# A nanobody against an ABM domain-containing protein

Target, an ABM domain-containing protein from Bacteroidota: MKNLKTDKIITLAELTIHPEFVEEVLPLANDTRKHILLEEGCESFSLLRKTDNPNVLVIFATYTSKQTYEWHLEQEYVKQFFAFLEGKLTEKPRMSYLGEL

Starting nanobody: DVQLVESGGGLVQAGGSLRLSCAASGFNFSDYSMYWGRQAPGKGREWVSDIGMKGGVAYYASSVKGRFTISRDNAKNTLYLQMNNLKPEDTALYYCVKGHMFDGPEDGVWGQGTQVTVSS

This is the structural model for those sequences.
Amino acid sequence: MKNLKTDKIITLAELTIHPEFVEEVLPLANDTRKHILLEEGCESFSLLRKTDNPNVLVIFATYTSKQTYEWHLEQEYVKQFFAFLEGKLTEKPRMSYLGEL
Amino acid sequence: DVQLVESGGGLVQAGGSLRLSCAASGFNFSDYSMYWGRQAPGKGREWVSDIGMKGGVAYYASSVKGRFTISRDNAKNTLYLQMNNLKPEDTALYYCVKGHMFDGPEDGVWGQGTQVTVSS
């Protein structure tokens, strides 16, 4: 069941990956996406890359509530993905939280 | 419940060194990036440094880069801050912070703090 639109959590994450690691990150990112799409609280999850800089992965996702987003962050497949990324990014992940107009 | 207990603060002369520790419990320490924040008298809270969950990458505020070193021991659930070449402007209450990897310390859980006072 979707929550009221003011309760949704909409995220935009940018992961800037060292070129030497990008090809090994992609399979794990896609496997992680598959688990996330099974979450009751995940309305959408897009795994994207910038066409003008393919070393940048972009994740655009919507969760039904703060509670389902926080539950999502605690999942082992999510934590393992974050752990795998350590040392493979050129800068901190950039996170934005978005609201519908 | 998450518990973060800072220690190792004190009074030190300018140019001196201190090593802060933070004992963490109530969560799986190795699953989280950890932060040091500080609050100087009459000022807002300030990010100082953070370290990835494996301890392999660290980031520093420009005001402390080259002087401070963050580290962690996941077997001991302990976060550290080695502070060298201390300056009077480093005087502050220093906090250990548990946050989400992406959101910075503002949304995290903050400890009680340990006072660092640097005299000229």

The site on the target combines a helical face, carrying Leu73, Glu74, Lys79 and Phe82, with neighbouring strands and a loop bearing Glu86 and Lys92. The nanobody meets it with three binding loops, CDR1 to CDR3. Numbering is sequential along each chain, not by an antibody scheme.

All structures and outcomes here are computed predictions, untested by experiment. Each step makes one nanobody mutation in the current lead, the best design so far.

## CDR2 and CDR3 beside the helices

Step 1. In CDR2, Lys54 hydrogen-bonds to the backbone of target Ala83 and rests against target Glu86. Methionine in place of Lys54: keep or toss?

Result: Toss; predicted binding worsens. The variant finds no reliable placement, perhaps because methionine's side chain cannot donate that hydrogen bond.

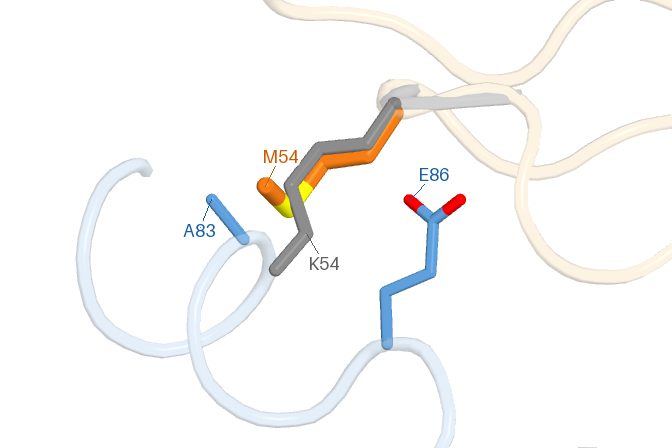
Methionine (orange) in place of Lys54 (gray), overlaid on the earlier design's pose, with target Ala83 and Glu86 (blue). Only one of the repeated predictions is pictured each time, with dashes for its possible hydrogen bonds; some don't hold up in repeat predictions, and the text doesn't count them.

Step 2. In CDR3, Asp103 only grazes target Tyr97. Can a variant with glutamine in place of Asp103 out-bind the current lead?

Result: Yes, by a wide predicted margin, and Gln103 is carried forward. It merely brushes target Leu73, so its contacts do not explain the gain.

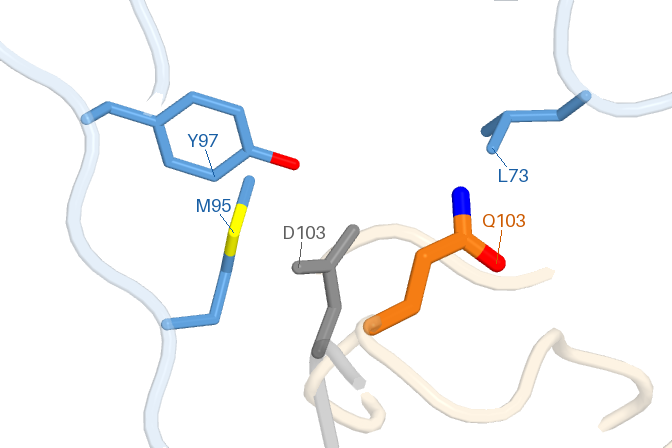
Glutamine in place of Asp103, with target Leu73, Met95 and Tyr97.

Step 3. Lys54 still meets target Ala83 and Glu86. Rank serine in place of Lys54 against the current lead: which binds more strongly?

Result: The lead is predicted to bind far more strongly. No convincing complex emerges; serine is probably too short to reach the target's Ala83 backbone.

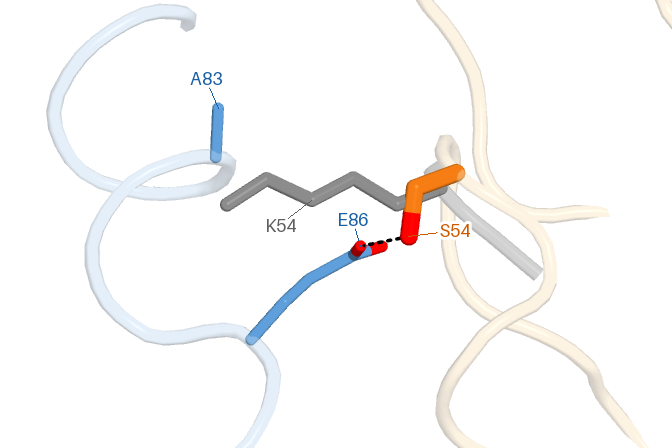
Serine in place of Lys54, with target Ala83 and Glu86.

Step 4. Gln103 lightly touches target Leu73. Leucine in place of Gln103: keep or toss?

Result: Toss; modelled binding weakens. Leucine grazes target Tyr97, while binder His100, Met101 and Phe102 lose contacts with target Glu74, Leu85 and Leu15, respectively. Position 103 may influence how the whole loop sits.

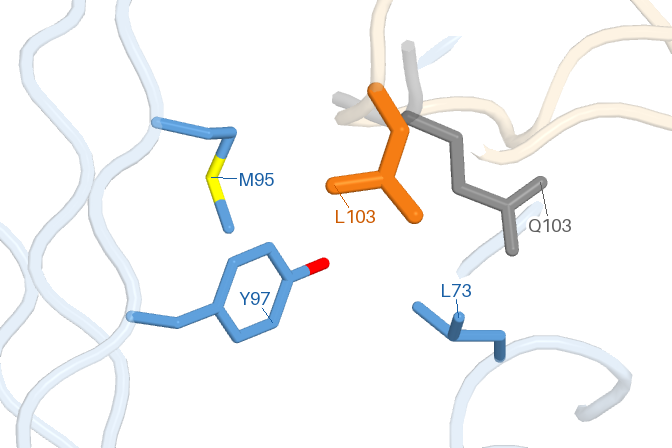
Leucine in place of Gln103, with target Leu73, Met95 and Tyr97.

Step 5. CDR3's His100 lies against target Leu73 and Phe82 and hydrogen-bonds to target Glu74. Can leucine in place of His100 beat the current lead?

Result: No, it is predicted to fall far short. Its placement is uncertain, plausibly because leucine offers packing but no polar partner for the glutamate.

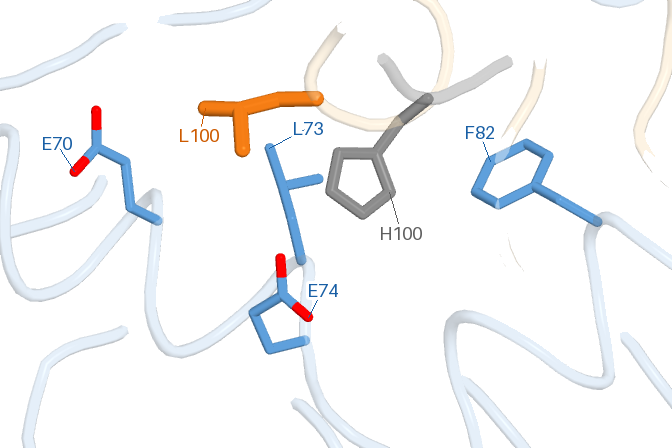
Leucine in place of His100, with target Leu73, Glu74 and Phe82.

## Aromatic contacts and the charged rim

Step 6. CDR3's Phe102 nestles among target Ala13, Leu15, Phe82, Pro93 and Met95. Which binds more strongly, tyrosine in place of Phe102 or the current lead?

Result: The lead, by a large computed margin. Tyrosine retains only target Phe82 and Met95, and binder Tyr59 loses target Glu91. The added hydroxyl probably suits this nonpolar pocket poorly.

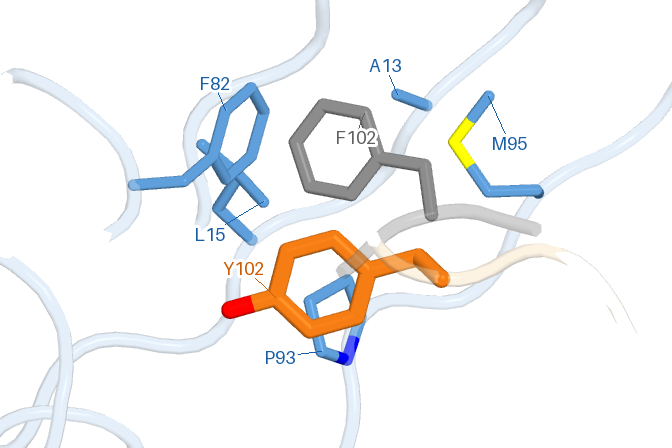
Tyrosine in place of Phe102, with target Ala13, Leu15, Phe82 and Met95.

Step 7. CDR2's Tyr59 leans on target Glu91 and Lys92. Phenylalanine in place of Tyr59: keep or toss?

Result: Toss; predicted binding worsens. Both contacts survive, leaving the loss unexplained, though a hydroxyl may suit these charged surroundings.

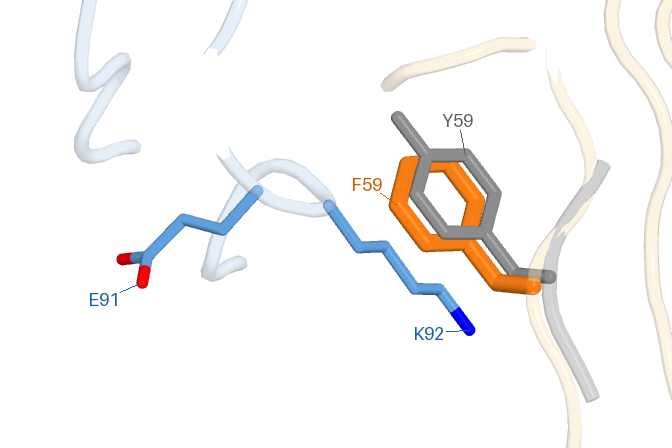
Phenylalanine in place of Tyr59, with target Glu91 and Lys92.

Step 8. CDR1's Asp31 forms a salt bridge with target Lys79 but sits near the like-charged target Glu76. Can alanine in place of Asp31 improve on the current lead?

Result: No, predicted binding is much weaker, with no dependable bound arrangement. Losing the lysine contact probably outweighs any relief from repulsion.

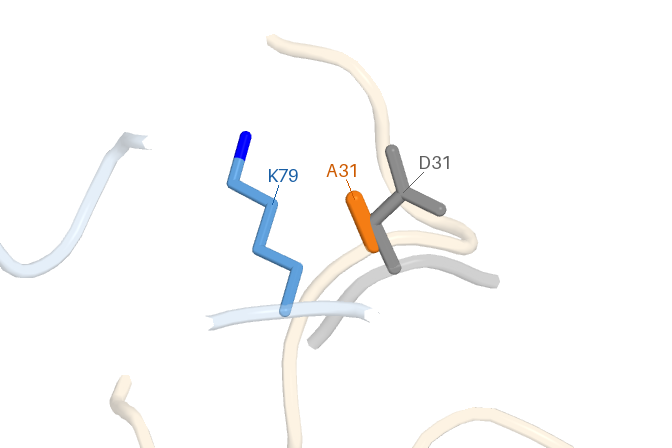
Alanine in place of Asp31, with target Lys79.

Step 9. CDR1's Tyr32 both presses against and hydrogen-bonds to target Glu74 and Lys79. How does asparagine in place of Tyr32 rank against the current lead?

Result: The lead is expected to bind much more strongly. The variant cannot be placed reliably. Asparagine is polar, but likely lacks the ring's reach and packing surface.

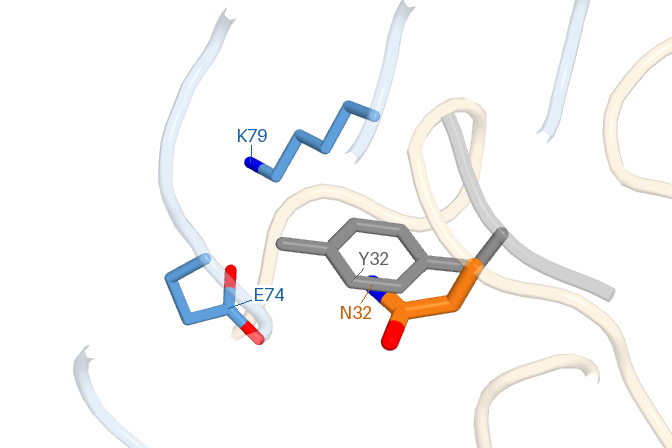
Asparagine in place of Tyr32, with target Glu74 and Lys79.

Step 10. Lys54 touches target Ala83 and Glu86, with a hydrogen bond to each. Arginine in place of Lys54: keep or toss?

Result: Toss; computed binding declines. Arginine keeps the packing but loses the bond to target Ala83, and binder Phe102 loses target Ala13. Positive charge alone seems insufficient.

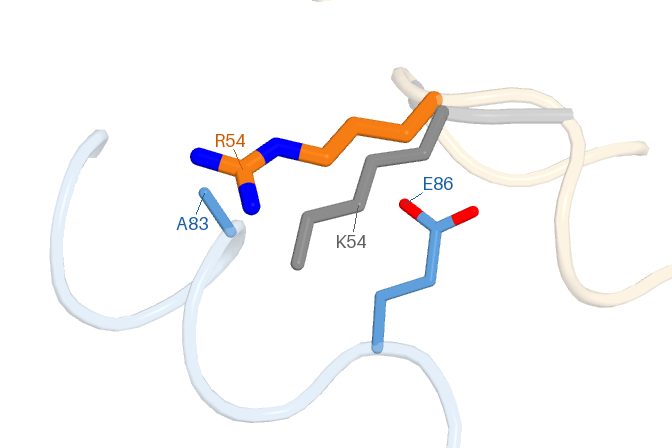
Arginine in place of Lys54, with target Ala83 and Glu86.

## CDR3 and the target's strands

Step 11. Phe102 occupies the pocket that includes target Leu15, Phe82 and Met95. Can isoleucine in place of Phe102 beat the current lead?

Result: No, its predicted binding falls far short, and no clear binding mode appears. Although hydrophobic, the shorter, branched isoleucine probably cannot fill the space as a flat ring does.

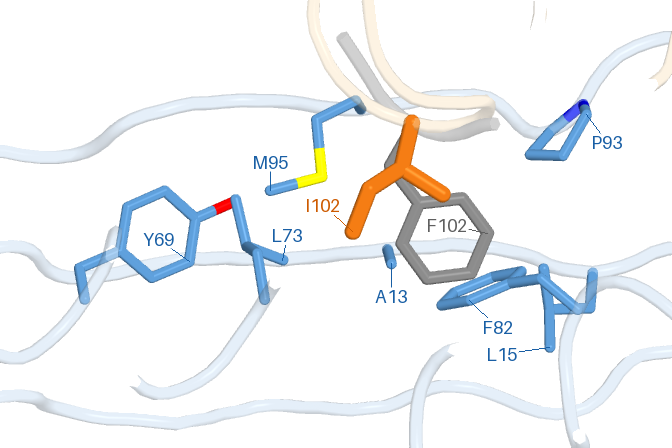
Isoleucine in place of Phe102, with target Ala13, Leu15, Phe82 and Met95.

Step 12. Gln103 just reaches target Leu73. Rank tyrosine in place of Gln103 against the current lead: which is stronger?

Result: The lead is modelled as stronger. Tyrosine meets target Tyr69, Leu73 and Tyr97, and binder Phe102 gains a backbone hydrogen bond to that Tyr97. However, binder Tyr59 and Phe102 lose target Glu91 and Leu15, respectively, suggesting that the new contacts displace more useful ones.

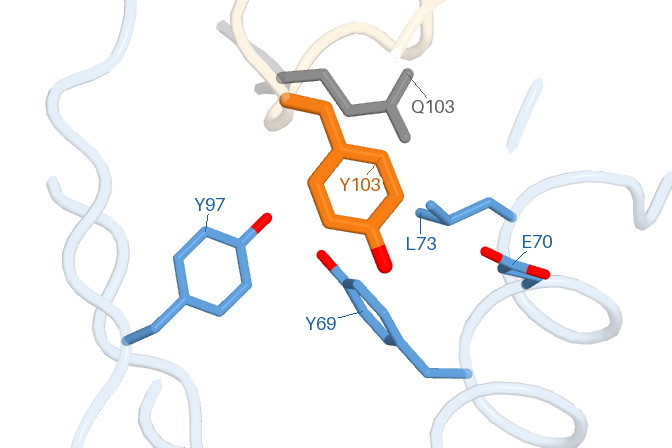
Tyrosine in place of Gln103, with target Tyr69, Leu73 and Tyr97.

Step 13. Gly104 in CDR3 has no consistent target contact. Proline in place of Gly104: keep or toss?

Result: Keep; predicted binding improves, and Pro104 joins the lead. It rests on target Met95 and Tyr97. Binder Phe102 gains contact with target Ile59 and a backbone hydrogen bond to target Tyr69, while framework Trp47 reaches target Lys92. Proline may stiffen the loop in a favorable shape while adding nonpolar surface.

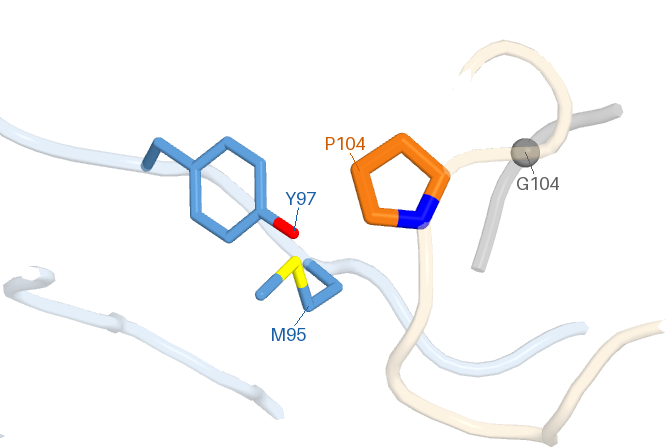
Proline in place of Gly104, with target Met95 and Tyr97.

## Across the binding loops

Step 14. Ser33 in CDR1 makes no lasting contact with the target. Can threonine in place of Ser33 beat the current lead?

Result: Yes, it is predicted to, and Thr33 is carried forward. It has no lasting target contact either, but binder Phe102 regains target Met95, a contact that had lapsed. The extra methyl may help indirectly by supporting CDR3.

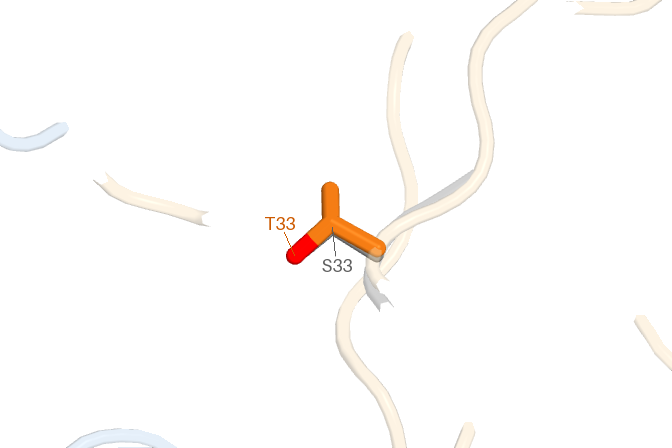
Threonine in place of Ser33, with no target residue close enough to draw.

Step 15. CDR2's Asp50 forms a salt bridge with target Lys92. Which binds more strongly, methionine in place of Asp50 or the current lead?

Result: The lead is predicted to be stronger. Methionine touches the lysine but cannot pair with its charge, a likely cause of the decline. Binder Phe102 also loses target Met95.

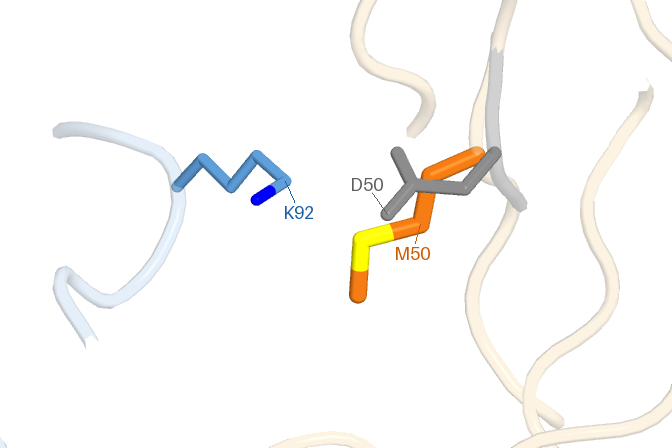
Methionine in place of Asp50, with target Lys92.

Step 16. Tyr59 spans target Glu91 and Lys92. Leucine in place of Tyr59: keep or toss?

Result: Toss; modelled binding worsens sharply. Leucine reaches only target Lys92, which binder Trp47 no longer touches. Binder Phe102 loses target Met95 and its bond to target Tyr69. New contacts from binder His100 and Phe102 to target Phe82 and Leu85, respectively, do not compensate. Removing the ring may shift the whole interface.

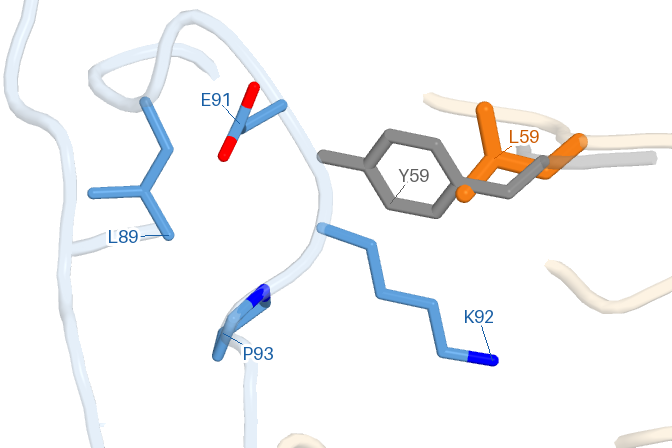
Leucine in place of Tyr59, with target Leu89, Glu91, Lys92 and Pro93.

Step 17. Lys54 lies along target Ala83 and Glu86, hydrogen-bonding to both. Can phenylalanine in place of Lys54 surpass the current lead?

Result: No, it is predicted to fall short. The packing and the backbone bond to target Glu86 persist, but the ring cannot hydrogen-bond to target Ala83, which probably matters. Binder Phe102 also loses target Met95.

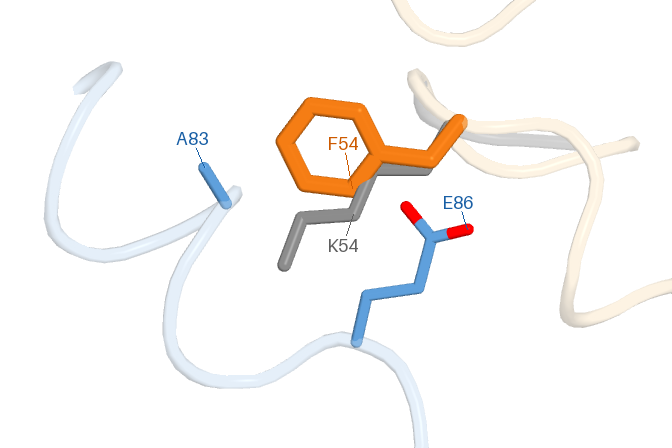
Phenylalanine in place of Lys54, with target Ala83 and Glu86.

Step 18. Phe102 now contacts target Ala13, Leu15, Ile59, Phe82 and Met95, with a backbone bond to target Tyr69. In this setting, how does tyrosine in place of Phe102 rank against the current lead?

Result: The lead is predicted to be far stronger. On the target, tyrosine picks up Pro93 but loses Ala13, Ile59 and Tyr69. Binder Gln103 loses target Leu73, and binder Asp107 its salt bridge with target Lys66. The pocket again seems to resist a hydroxyl.

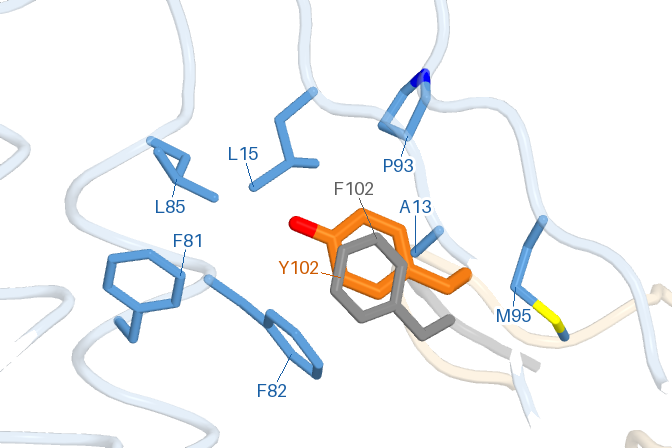
Tyrosine in place of Phe102, with target Leu15, Phe82, Pro93 and Met95.

Step 19. Lys98, at the base of CDR3, skims target Glu74. Proline in place of Lys98: keep or toss?

Result: Toss; predicted binding drops steeply. Proline makes no stable target contact. Binder His100 gains target Phe82, but binder Pro104 loses target Met95, and binder Phe102 and Asp107 lose hydrogen bonds to target Tyr69 and Tyr97, respectively. Constraining the backbone here probably distorts the loop.

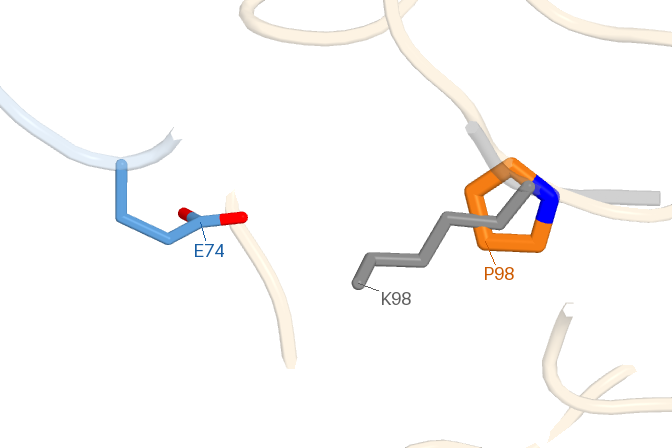
Proline in place of Lys98, with target Glu74.

## The whole interface

The best design has threonine in place of Ser33, glutamine in place of Asp103 and proline in place of Gly104. It is predicted to bind far better than the start, with a confidently modelled interface.

Final nanobody: DVQLVESGGGLVQAGGSLRLSCAASGFNFSDYTMYWGRQAPGKGREWVSDIGMKGGVAYYASSVKGRFTISRDNAKNTLYLQMNNLKPEDTALYYCVKGHMFQPPEDGVWGQGTQVTVSS

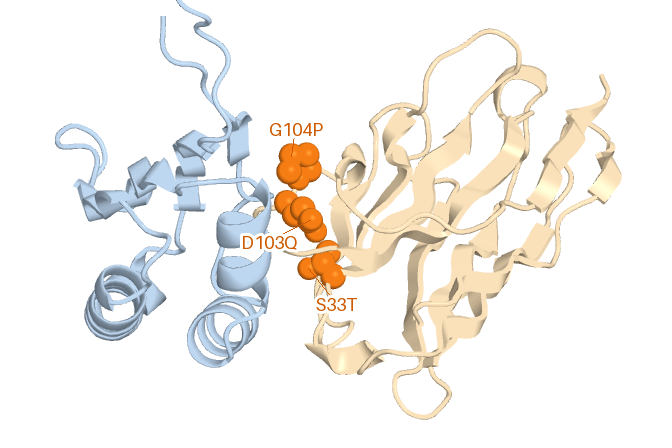
The final complex, with the target pale blue, the binder pale orange and side chains that differ from the start as orange spheres.

The predictions favor a hydrophobic centre supplied by CDR3. Binder Phe102 fills the pocket between the target's helices and strands, where neither tyrosine nor isoleucine substitutes. Beside it, they favor His100 for combined packing and hydrogen bonding, neutral polar glutamine at 103, and proline at 104.

Around that centre, they favor specific polar partners on the binder: Asp31 facing target Lys79, Asp50 facing target Lys92, and Lys54 reaching the backbone of target Ala83. Tyrosines suit binder positions 32 and 59, and threonine at 33 seems to help indirectly. The predictions argue against trading these polar contacts for purely hydrophobic ones, shortening the side chains that make them, or placing proline at binder position 98.